Antibody Fv variants against a Streptomyces peptidase inhibitor family I36 protein

The target is a peptidase inhibitor family I36 protein from Streptomyces: MAATGLVALSAGPAAADGCSGWRCEWTFYNNRIEVDNGPNQAGNQSWVWVYDGNADGSAIGAYIQWKSSLTYSDQIDDNGSGNSGKAVTHTEDVLRVKFCFYENGVRVDCEDGPWRYAS

The starting Fv, numbered sequentially along each chain: VH: EVQLVESGGGLVQPGGSLRLSCAASGFTFSDYEMNWVRQAPGKGLEWVGEILIEEKFGTTHYAESVKGRFTISRDDSKNSLYLQMNSLKTEDTAVYYCARRAFGGGDFIDFDHGLDPWGQGTTVTVSS VL: DIVMTQTPLSLSVTPGQPASISCKSSQSLGLSNGENALNWVLQKPGQSPQRLIYEASKRASGVPDRFSGSGSGTDFTLKISRVEAEDVGVYYCMQGRAPATFGQGTKLEIK

The predicted pose of the binder on its target:
Amino acid sequence: MAATGLVALSAGPAAADGCSGWRCEWTFYNNRIEVDNGPNQAGNQSWVWVYDGNADGSAIGAYIQWKSSLTYSDQIDDNGSGNSGKAVTHTEDVLRVKFCFYENGVRVDCEDGPWRYAS
Amino acid sequence: EVQLVESGGGLVQPGGSLRLSCAASGFTFSDYEMNWVRQAPGKGLEWVGEILIEEKFGTTHYAESVKGRFTISRDDSKNSLYLQMNSLKTEDTAVYYCARRAFGGGDFIDFDHGLDPWGQGTTVTVSS
Amino acid sequence: DIVMTQTPLSLSVTPGQPASISCKSSQSLGLSNGENALNWVLQKPGQSPQRLIYEASKRASGVPDRFSGSGSGTDFTLKISRVEAEDVGVYYCMQGRAPATFGQGTKLEIK
């Protein structure tokens, strides 16, 4: 309920796949996650960009499962008012993400829909 | 007025190199992803590649037909986009357009994945 | 790569008559907010491309209201309610995610 309670009055996710080549992008209400798994820079790094479009009490982040290790990480847009996104490079490619909500750095809820798979 | 002006086209032999420039004005260039698109004589439009903004690490992507031979770069202090073309082939003969991703600014949800505006184009001819 | 297929590839229209161009994508262009990432571009003779329609149905600035776009998912249509002489050129549908891809083009002529 918490995730839906925070954005319950907004439209839900669309059904469409968000990837083209190595670049993937998804929107959940006024929030956005972009993933790039491609060899797009020196060192063949991936990156995740998270944008929290709302200045509410809960931050938006990506809950990430990594493709090789299959372990999980959280990447939060903690830039405040939601005026800019937060991009972080990673050494593993992303398998899949979910939109999740965070309070004081702790994941408190996530979207109800299926995982969003990267390329 | 938002404008893009390409330059640097010309005649070059197969195996040669050429550098195209695109001068941008009328908008905050550093906030926008940029693209190169080409059109061979009598043919349709073919995407060449893109370069993202610095917040997304200036990531570049290329069409398979040019990967490894072409390099896109940008200089935000000069409002300029570049296409370095190496190992040119006769099939690279085309009018080359720079085009801006229509949406920019970094803080907003981007559902407009189109290209607007387009430059006037510069012609590259690869011929013996 | 997302393949974009236009029909017809050539269209000859009497001035004042309607015209319709179809575009089909090999994958859905639907976005999570319900919009569709489909654009229509016109290249008039001797000119560079110019955008007509974005998000499947929204007219770009300065585009006459006789142009309209519709469709969703994989099937899209551009309509011109009354063709004028200035509408001559090649119309492309496109999707802009990397690698961006274009339809083959539809050449519109006045007969």

Every structure and binding outcome here is a computer prediction, and none has been measured.

1. Problem: What does light S32L/P99N do to the starting design? Solution: It ranks worse. Light Ser32 hydrogen-bonds to target Thr27, which a leucine side chain cannot do, while light Pro99 only grazes target Ser20. The variant has no reliable modelled structure, and neither replacement can be blamed alone.

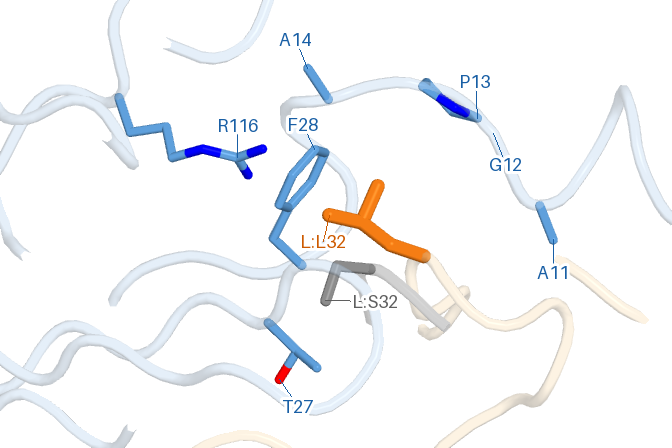
Light S32L near target Thr27 and Phe28, with the old side chain gray, the new one orange and target residues blue. Here and below, any dashes link polar atoms that lie close in one sampled model; the description keeps to bonds found in a majority of the models.

2. Problem: How does heavy E50W/T59Q fare? Solution: The predicted loss is large. Heavy Glu50 forms a salt bridge with target Arg23, and heavy Thr59 hydrogen-bonds to target Trp47. Tryptophan removes the charge and glutamine lengthens the polar side chain. Either could matter, but the new contacts are uncertain.

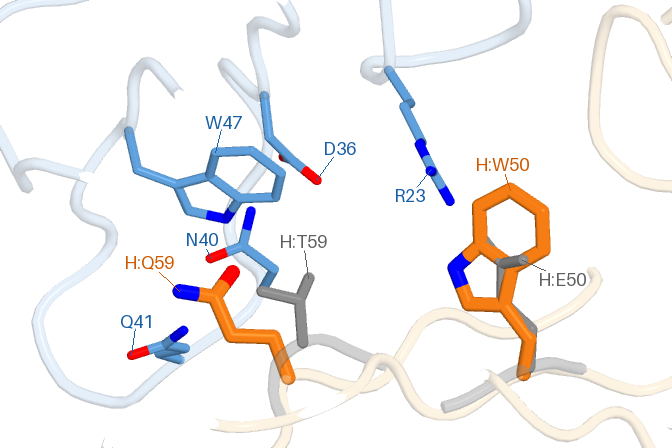
Heavy E50W/T59Q overlaid on the earlier pose, near target Arg23 and Trp47.

3. Problem: What about heavy K56D/T59S? Solution: This variant ranks far worse and cannot be placed with confidence. Heavy Lys56, although near the positive target Arg23, pairs with target Glu34 and lies against Trp47 and Trp49. Aspartate probably sacrifices that packing and repels target Glu34. Serine keeps the hydroxyl of heavy Thr59, but its separate effect is unknown.

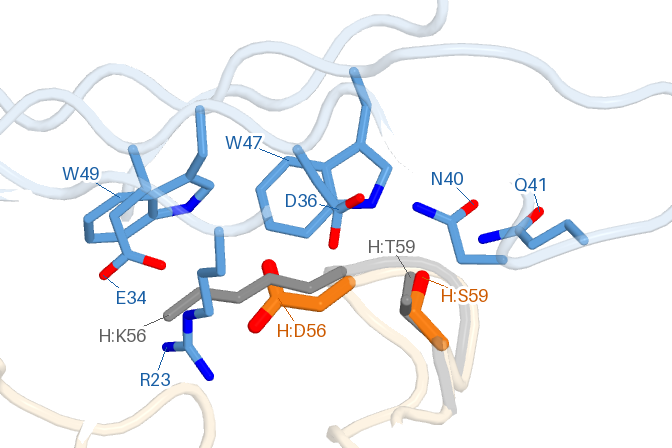
Heavy K56D/T59S overlaid on the earlier pose, near target Glu34, Trp47 and Trp49.

4. Problem: What follows from light P99H alone? Solution: A large predicted loss follows, with no dependable pose. The faint contact between light Pro99 and target Ser20 does not explain it. Proline restricts the backbone, so it may hold light CDR3 in a useful shape.

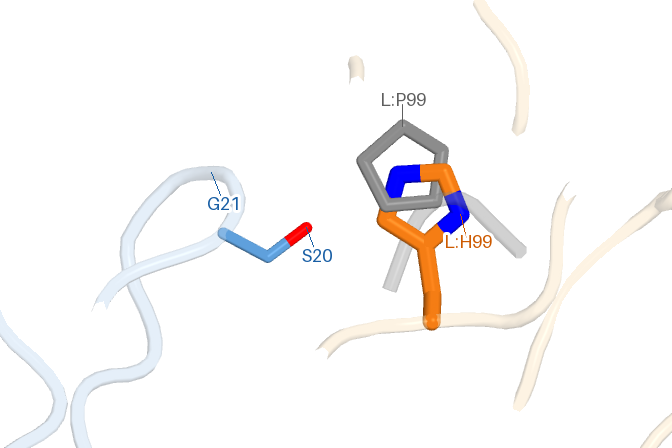
Light P99H overlaid on the earlier pose, beside target Ser20 and Gly21.

5. Problem: Where does heavy F57D/G106Y rank? Solution: It ranks far worse. Heavy Phe57 rests against target Gln41, Trp47, Ala87, Val88 and Thr89, a partly hydrophobic patch that probably suits aspartate poorly. Heavy Gly106 just brushes target Trp49 and Tyr51, where tyrosine adds considerable bulk. No trustworthy structure emerges to distinguish these explanations.

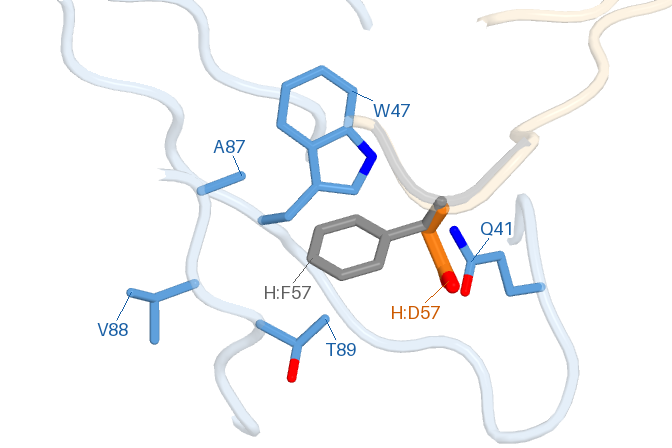
Heavy F57D overlaid on the earlier pose, near target Trp47, Ala87 and Val88.

6. Problem: What does light S32I do by itself? Solution: It brings a large predicted loss and an uncertain pose. Isoleucine exchanges the hydroxyl beside target Thr27 for a branched hydrocarbon. Together with the leucine variant, this suggests that the position prefers something small and polar.

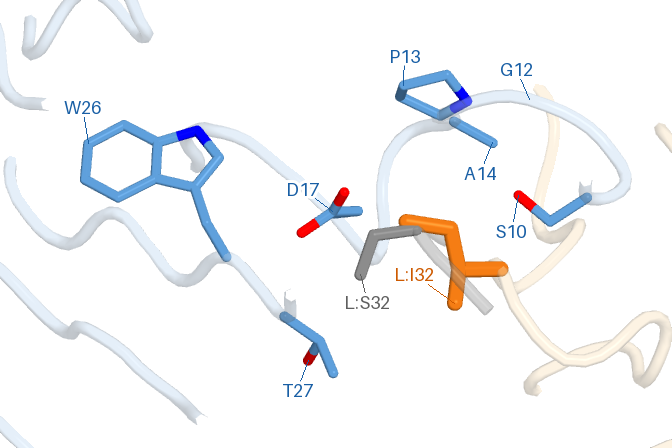
Light S32I near target Asp17, Trp26 and Thr27.

7. Problem: How does heavy I109L combine with light P99Y? Solution: The pair ranks far worse, and its placement is unresolved. Heavy Ile109 and light Pro99 only skim target Asn30 and Ser20, respectively, so contacts explain little. Removing the proline again accompanies a loss, though leucine may contribute.

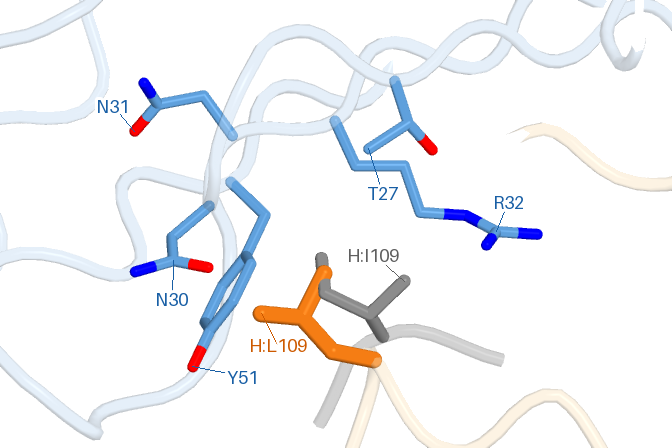
Heavy I109L near target Asn30, Arg32 and Tyr51.

8. Problem: What happens with heavy D110S? Solution: It gives a predicted gain and becomes the best design so far. The aspartate has no steady target contact, and serine just reaches target Arg32. Elsewhere, heavy His61 settles against target Trp22, while light Ser32 loses its hydrogen bonds to target Thr27. The local contact hardly explains the gain; perhaps a smaller, neutral residue lets the loop sit differently.

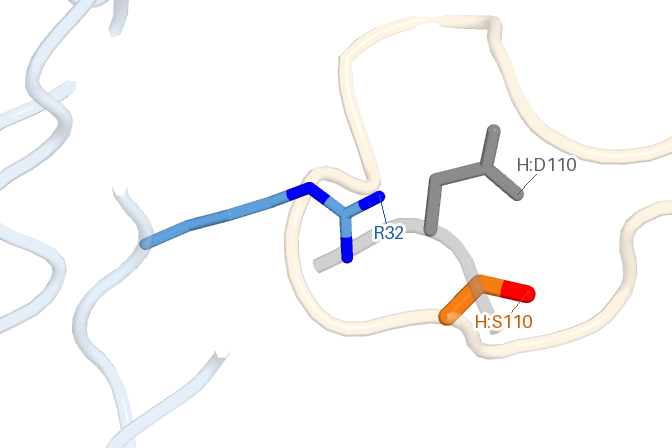
Heavy D110S beside target Arg32.

9. Problem: From this design, what does heavy L52P/S110R do? Solution: It ranks far worse, without a reliable pose. Heavy Leu52 lies against target Arg23 and Trp47, and proline could distort its loop. Arginine at heavy 110 could also bring bulk and like charge toward target Arg32.

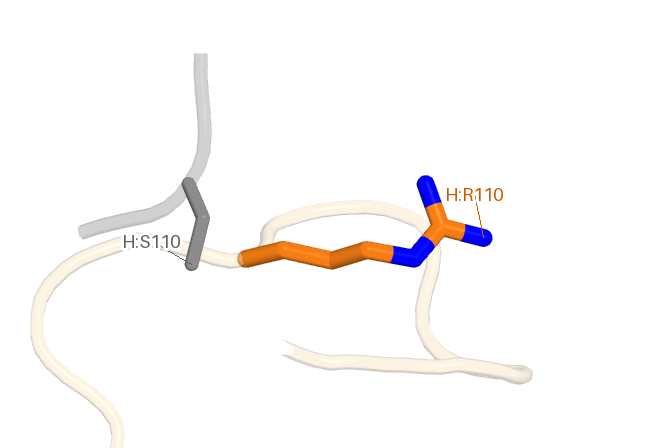
Heavy S110R overlaid on the earlier pose, with no target residue close enough to draw.

10. Problem: How does heavy H113K fare with light S32M? Solution: The predicted loss is large, and the new contacts are unclear. Heavy His113 hydrogen-bonds to target Glu25, while light Ser32 now bonds to target Asp17. Lysine may fail to reproduce the ring's geometry despite its complementary charge, and methionine again removes the serine hydroxyl.

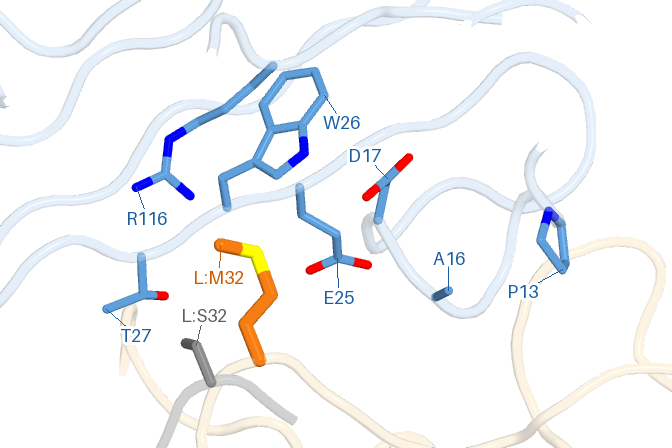
Light S32M near target Asp17, Glu25 and Trp26.

11. Problem: What comes of heavy I109H with light G30W? Solution: The ranking is essentially unchanged, and neither replacement is kept. Histidine retains the isoleucine's contact with target Asn30 but not Tyr51. Light Gly30 grazes target Ala16 and Asp17, and tryptophan grazes only the latter. Heavy Glu55 gains packing against target Gly85 as light Arg97 loses a hydrogen bond to target Ala16, so small changes may cancel.

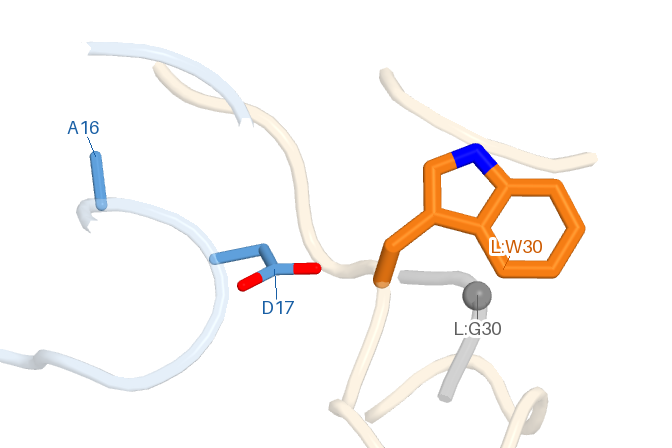
Light G30W beside target Ala16 and Asp17.

12. Problem: What is the effect of heavy L52F? Solution: It ranks far worse. Leucine fits against target Arg23 and Trp47, and a larger, rigid ring may crowd that space. This remains an inference, since the variant has no convincing pose.

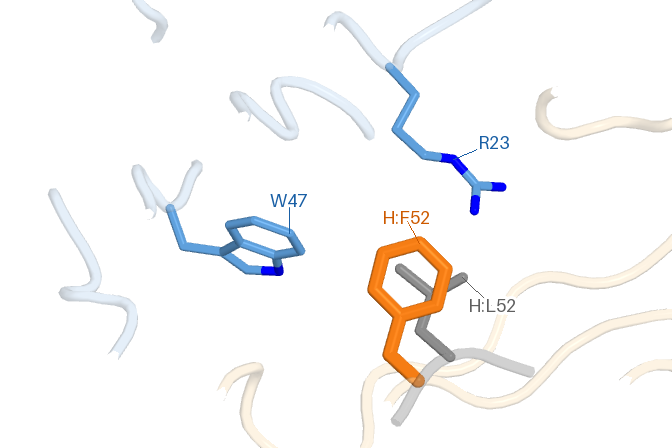
Heavy L52F beside target Arg23 and Trp47.

13. Problem: And heavy E55S with light L29W? Solution: The result is a large predicted loss, with placement uncertain. Heavy Glu55 lies along target Trp49 and hydrogen-bonds to it and to the backbone of target Gly85. Serine is probably too short to do the same. Light Leu29 scarcely meets target Ala16, though tryptophan could disturb its own loop.

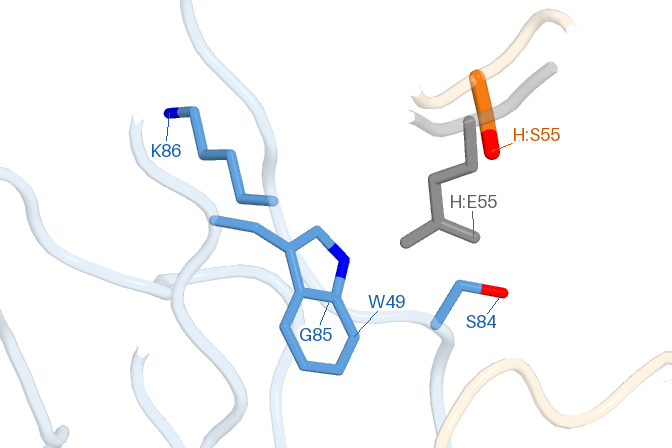
Heavy E55S near target Trp49 and Gly85.

14. Problem: Where does heavy F108Y with light G30V rank? Solution: It ranks better, and both replacements join the best design so far. Tyrosine preserves the phenylalanine's packing against target Trp49 and Tyr51, reaches target Ser84, and bonds through its backbone to target Arg32. Heavy Trp47, heavy His61 and light Ala98 gain interactions with target Trp22. Light Val30, like glycine, only brushes target Ala16 and Asp17. The contacts change more at the tyrosine, but neither replacement is tested alone.

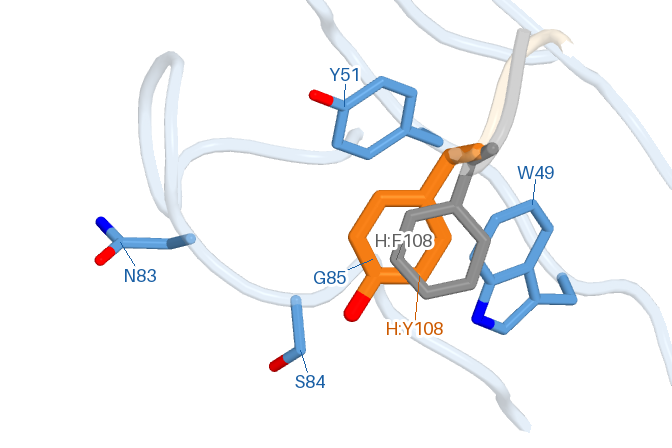
Heavy F108Y near target Trp49, Tyr51 and Ser84.

15. Problem: What does heavy S110D do alongside light R97I? Solution: The pair ranks far worse. The backbone hydrogen bonds from heavy 108 and 110 to target Arg32 disappear. Light Arg97 bonds to the backbone of target Gly18 and Cys19, whereas isoleucine simply rests against target Ala16. Some contacts with target Trp22 also go, although heavy Glu50 regains its salt bridge. This fits the earlier preference for serine, but both replacements may contribute.

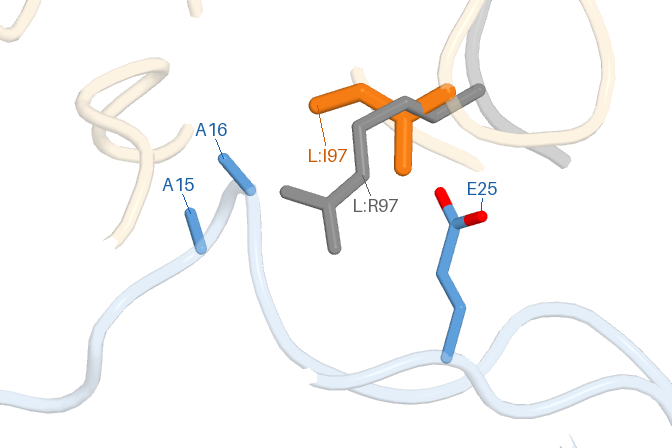
Light R97I near target Ala15, Ala16 and Glu25, with the old binder overlaid on the new pose.

16. Problem: How does heavy L52Q fare with light Q27V? Solution: There is a predicted gain, and both are carried forward. Heavy Gln52 touches target Arg23 and Trp47 more lightly than leucine does, and light 27 makes no steady contact either way. Heavy Glu50 recovers its salt bridge to target Arg23, heavy His113 meets that arginine, and heavy Lys56 is no longer close to it. Hydrogen bonds from heavy His61 to target Trp22 and from light Arg97 to target Gly18 are lost. Flexible, polar glutamine may suit this charged neighborhood better than leucine, phenylalanine or proline, though its share is not isolated.

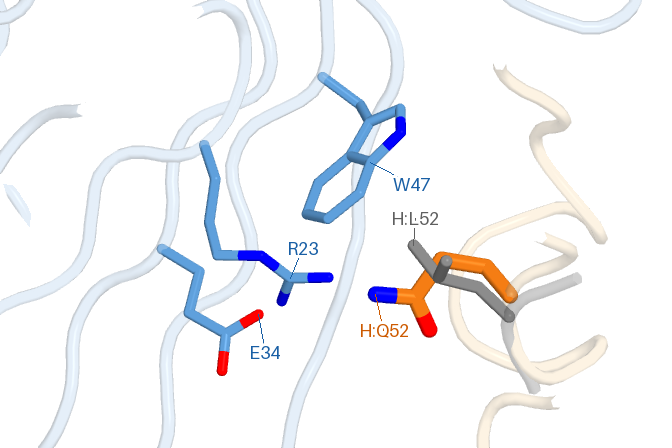
Heavy L52Q near target Arg23, Glu34 and Trp47.

17. Problem: What happens with light R97L/A98Q? Solution: It ranks worse than the best design so far. Leucine stays against target Ser20 but loses the arginine's hydrogen bond to target Cys19. Glutamine keeps the alanine's contacts and also reaches target Arg23. Meanwhile, heavy Phe111 and His113 lose some packing, and heavy Lys56 again sits near target Arg23. These costs apparently outweigh the added contacts.

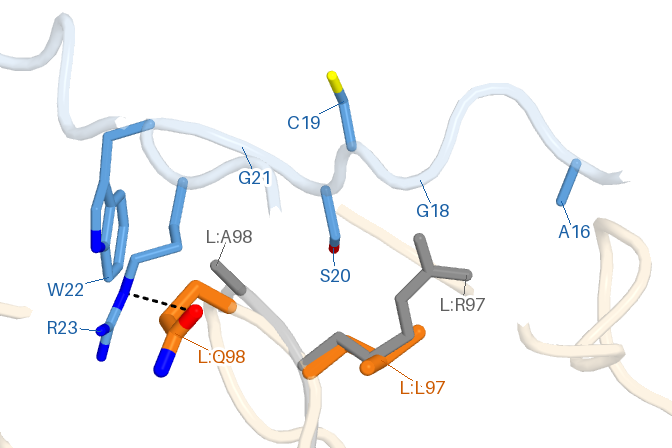
Light R97L/A98Q near target Cys19, Ser20, Trp22 and Arg23.

The best design overall is variant 16, which carries heavy L52Q/F108Y/D110S and light Q27V/G30V and ranks far better than the start: VH: EVQLVESGGGLVQPGGSLRLSCAASGFTFSDYEMNWVRQAPGKGLEWVGEIQIEEKFGTTHYAESVKGRFTISRDDSKNSLYLQMNSLKTEDTAVYYCARRAFGGGDYISFDHGLDPWGQGTTVTVSS VL: DIVMTQTPLSLSVTPGQPASISCKSSVSLVLSNGENALNWVLQKPGQSPQRLIYEASKRASGVPDRFSGSGSGTDFTLKISRVEAEDVGVYYCMQGRAPATFGQGTKLEIK

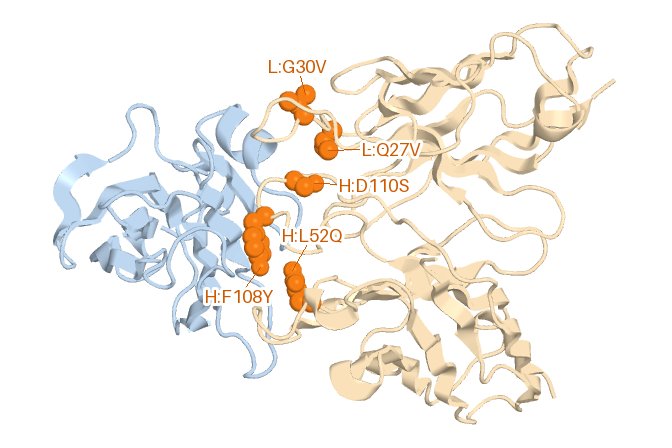
The final complex, with the target pale blue, the binder pale orange and side chains that differ from the start as orange spheres.

What, then, does this target want? The predictions favor complementary charges: heavy Glu33 and Glu50 for target Arg23, and heavy Lys56 for target Glu34. They favor aromatic packing, with heavy Phe57 against target Trp47, heavy Tyr108 against target Trp49 and Tyr51, and heavy Phe111 along target Glu25 to Thr27. Target Trp22 is surrounded by residues including heavy Trp47, heavy His61, light Ala98 and light Pro99.

The modelled hydrogen bonds call for polar side chains of suitable reach: heavy Glu55 for target Trp49, heavy Thr59 for target Trp47, heavy His113 for target Glu25, and light Arg97 for the backbone of target Cys19. Serine is favored at heavy 110 and light 32, and glutamine appears to suit heavy 52.

Single replacements argue most directly against phenylalanine at heavy 52, aspartate at heavy 110, isoleucine at light 32 and histidine at light 99. With less certainty, the paired variants advise against any loss of light Pro99, aspartate at heavy 56 or 57, and hydrophobic replacements for heavy Glu50 or light Arg97.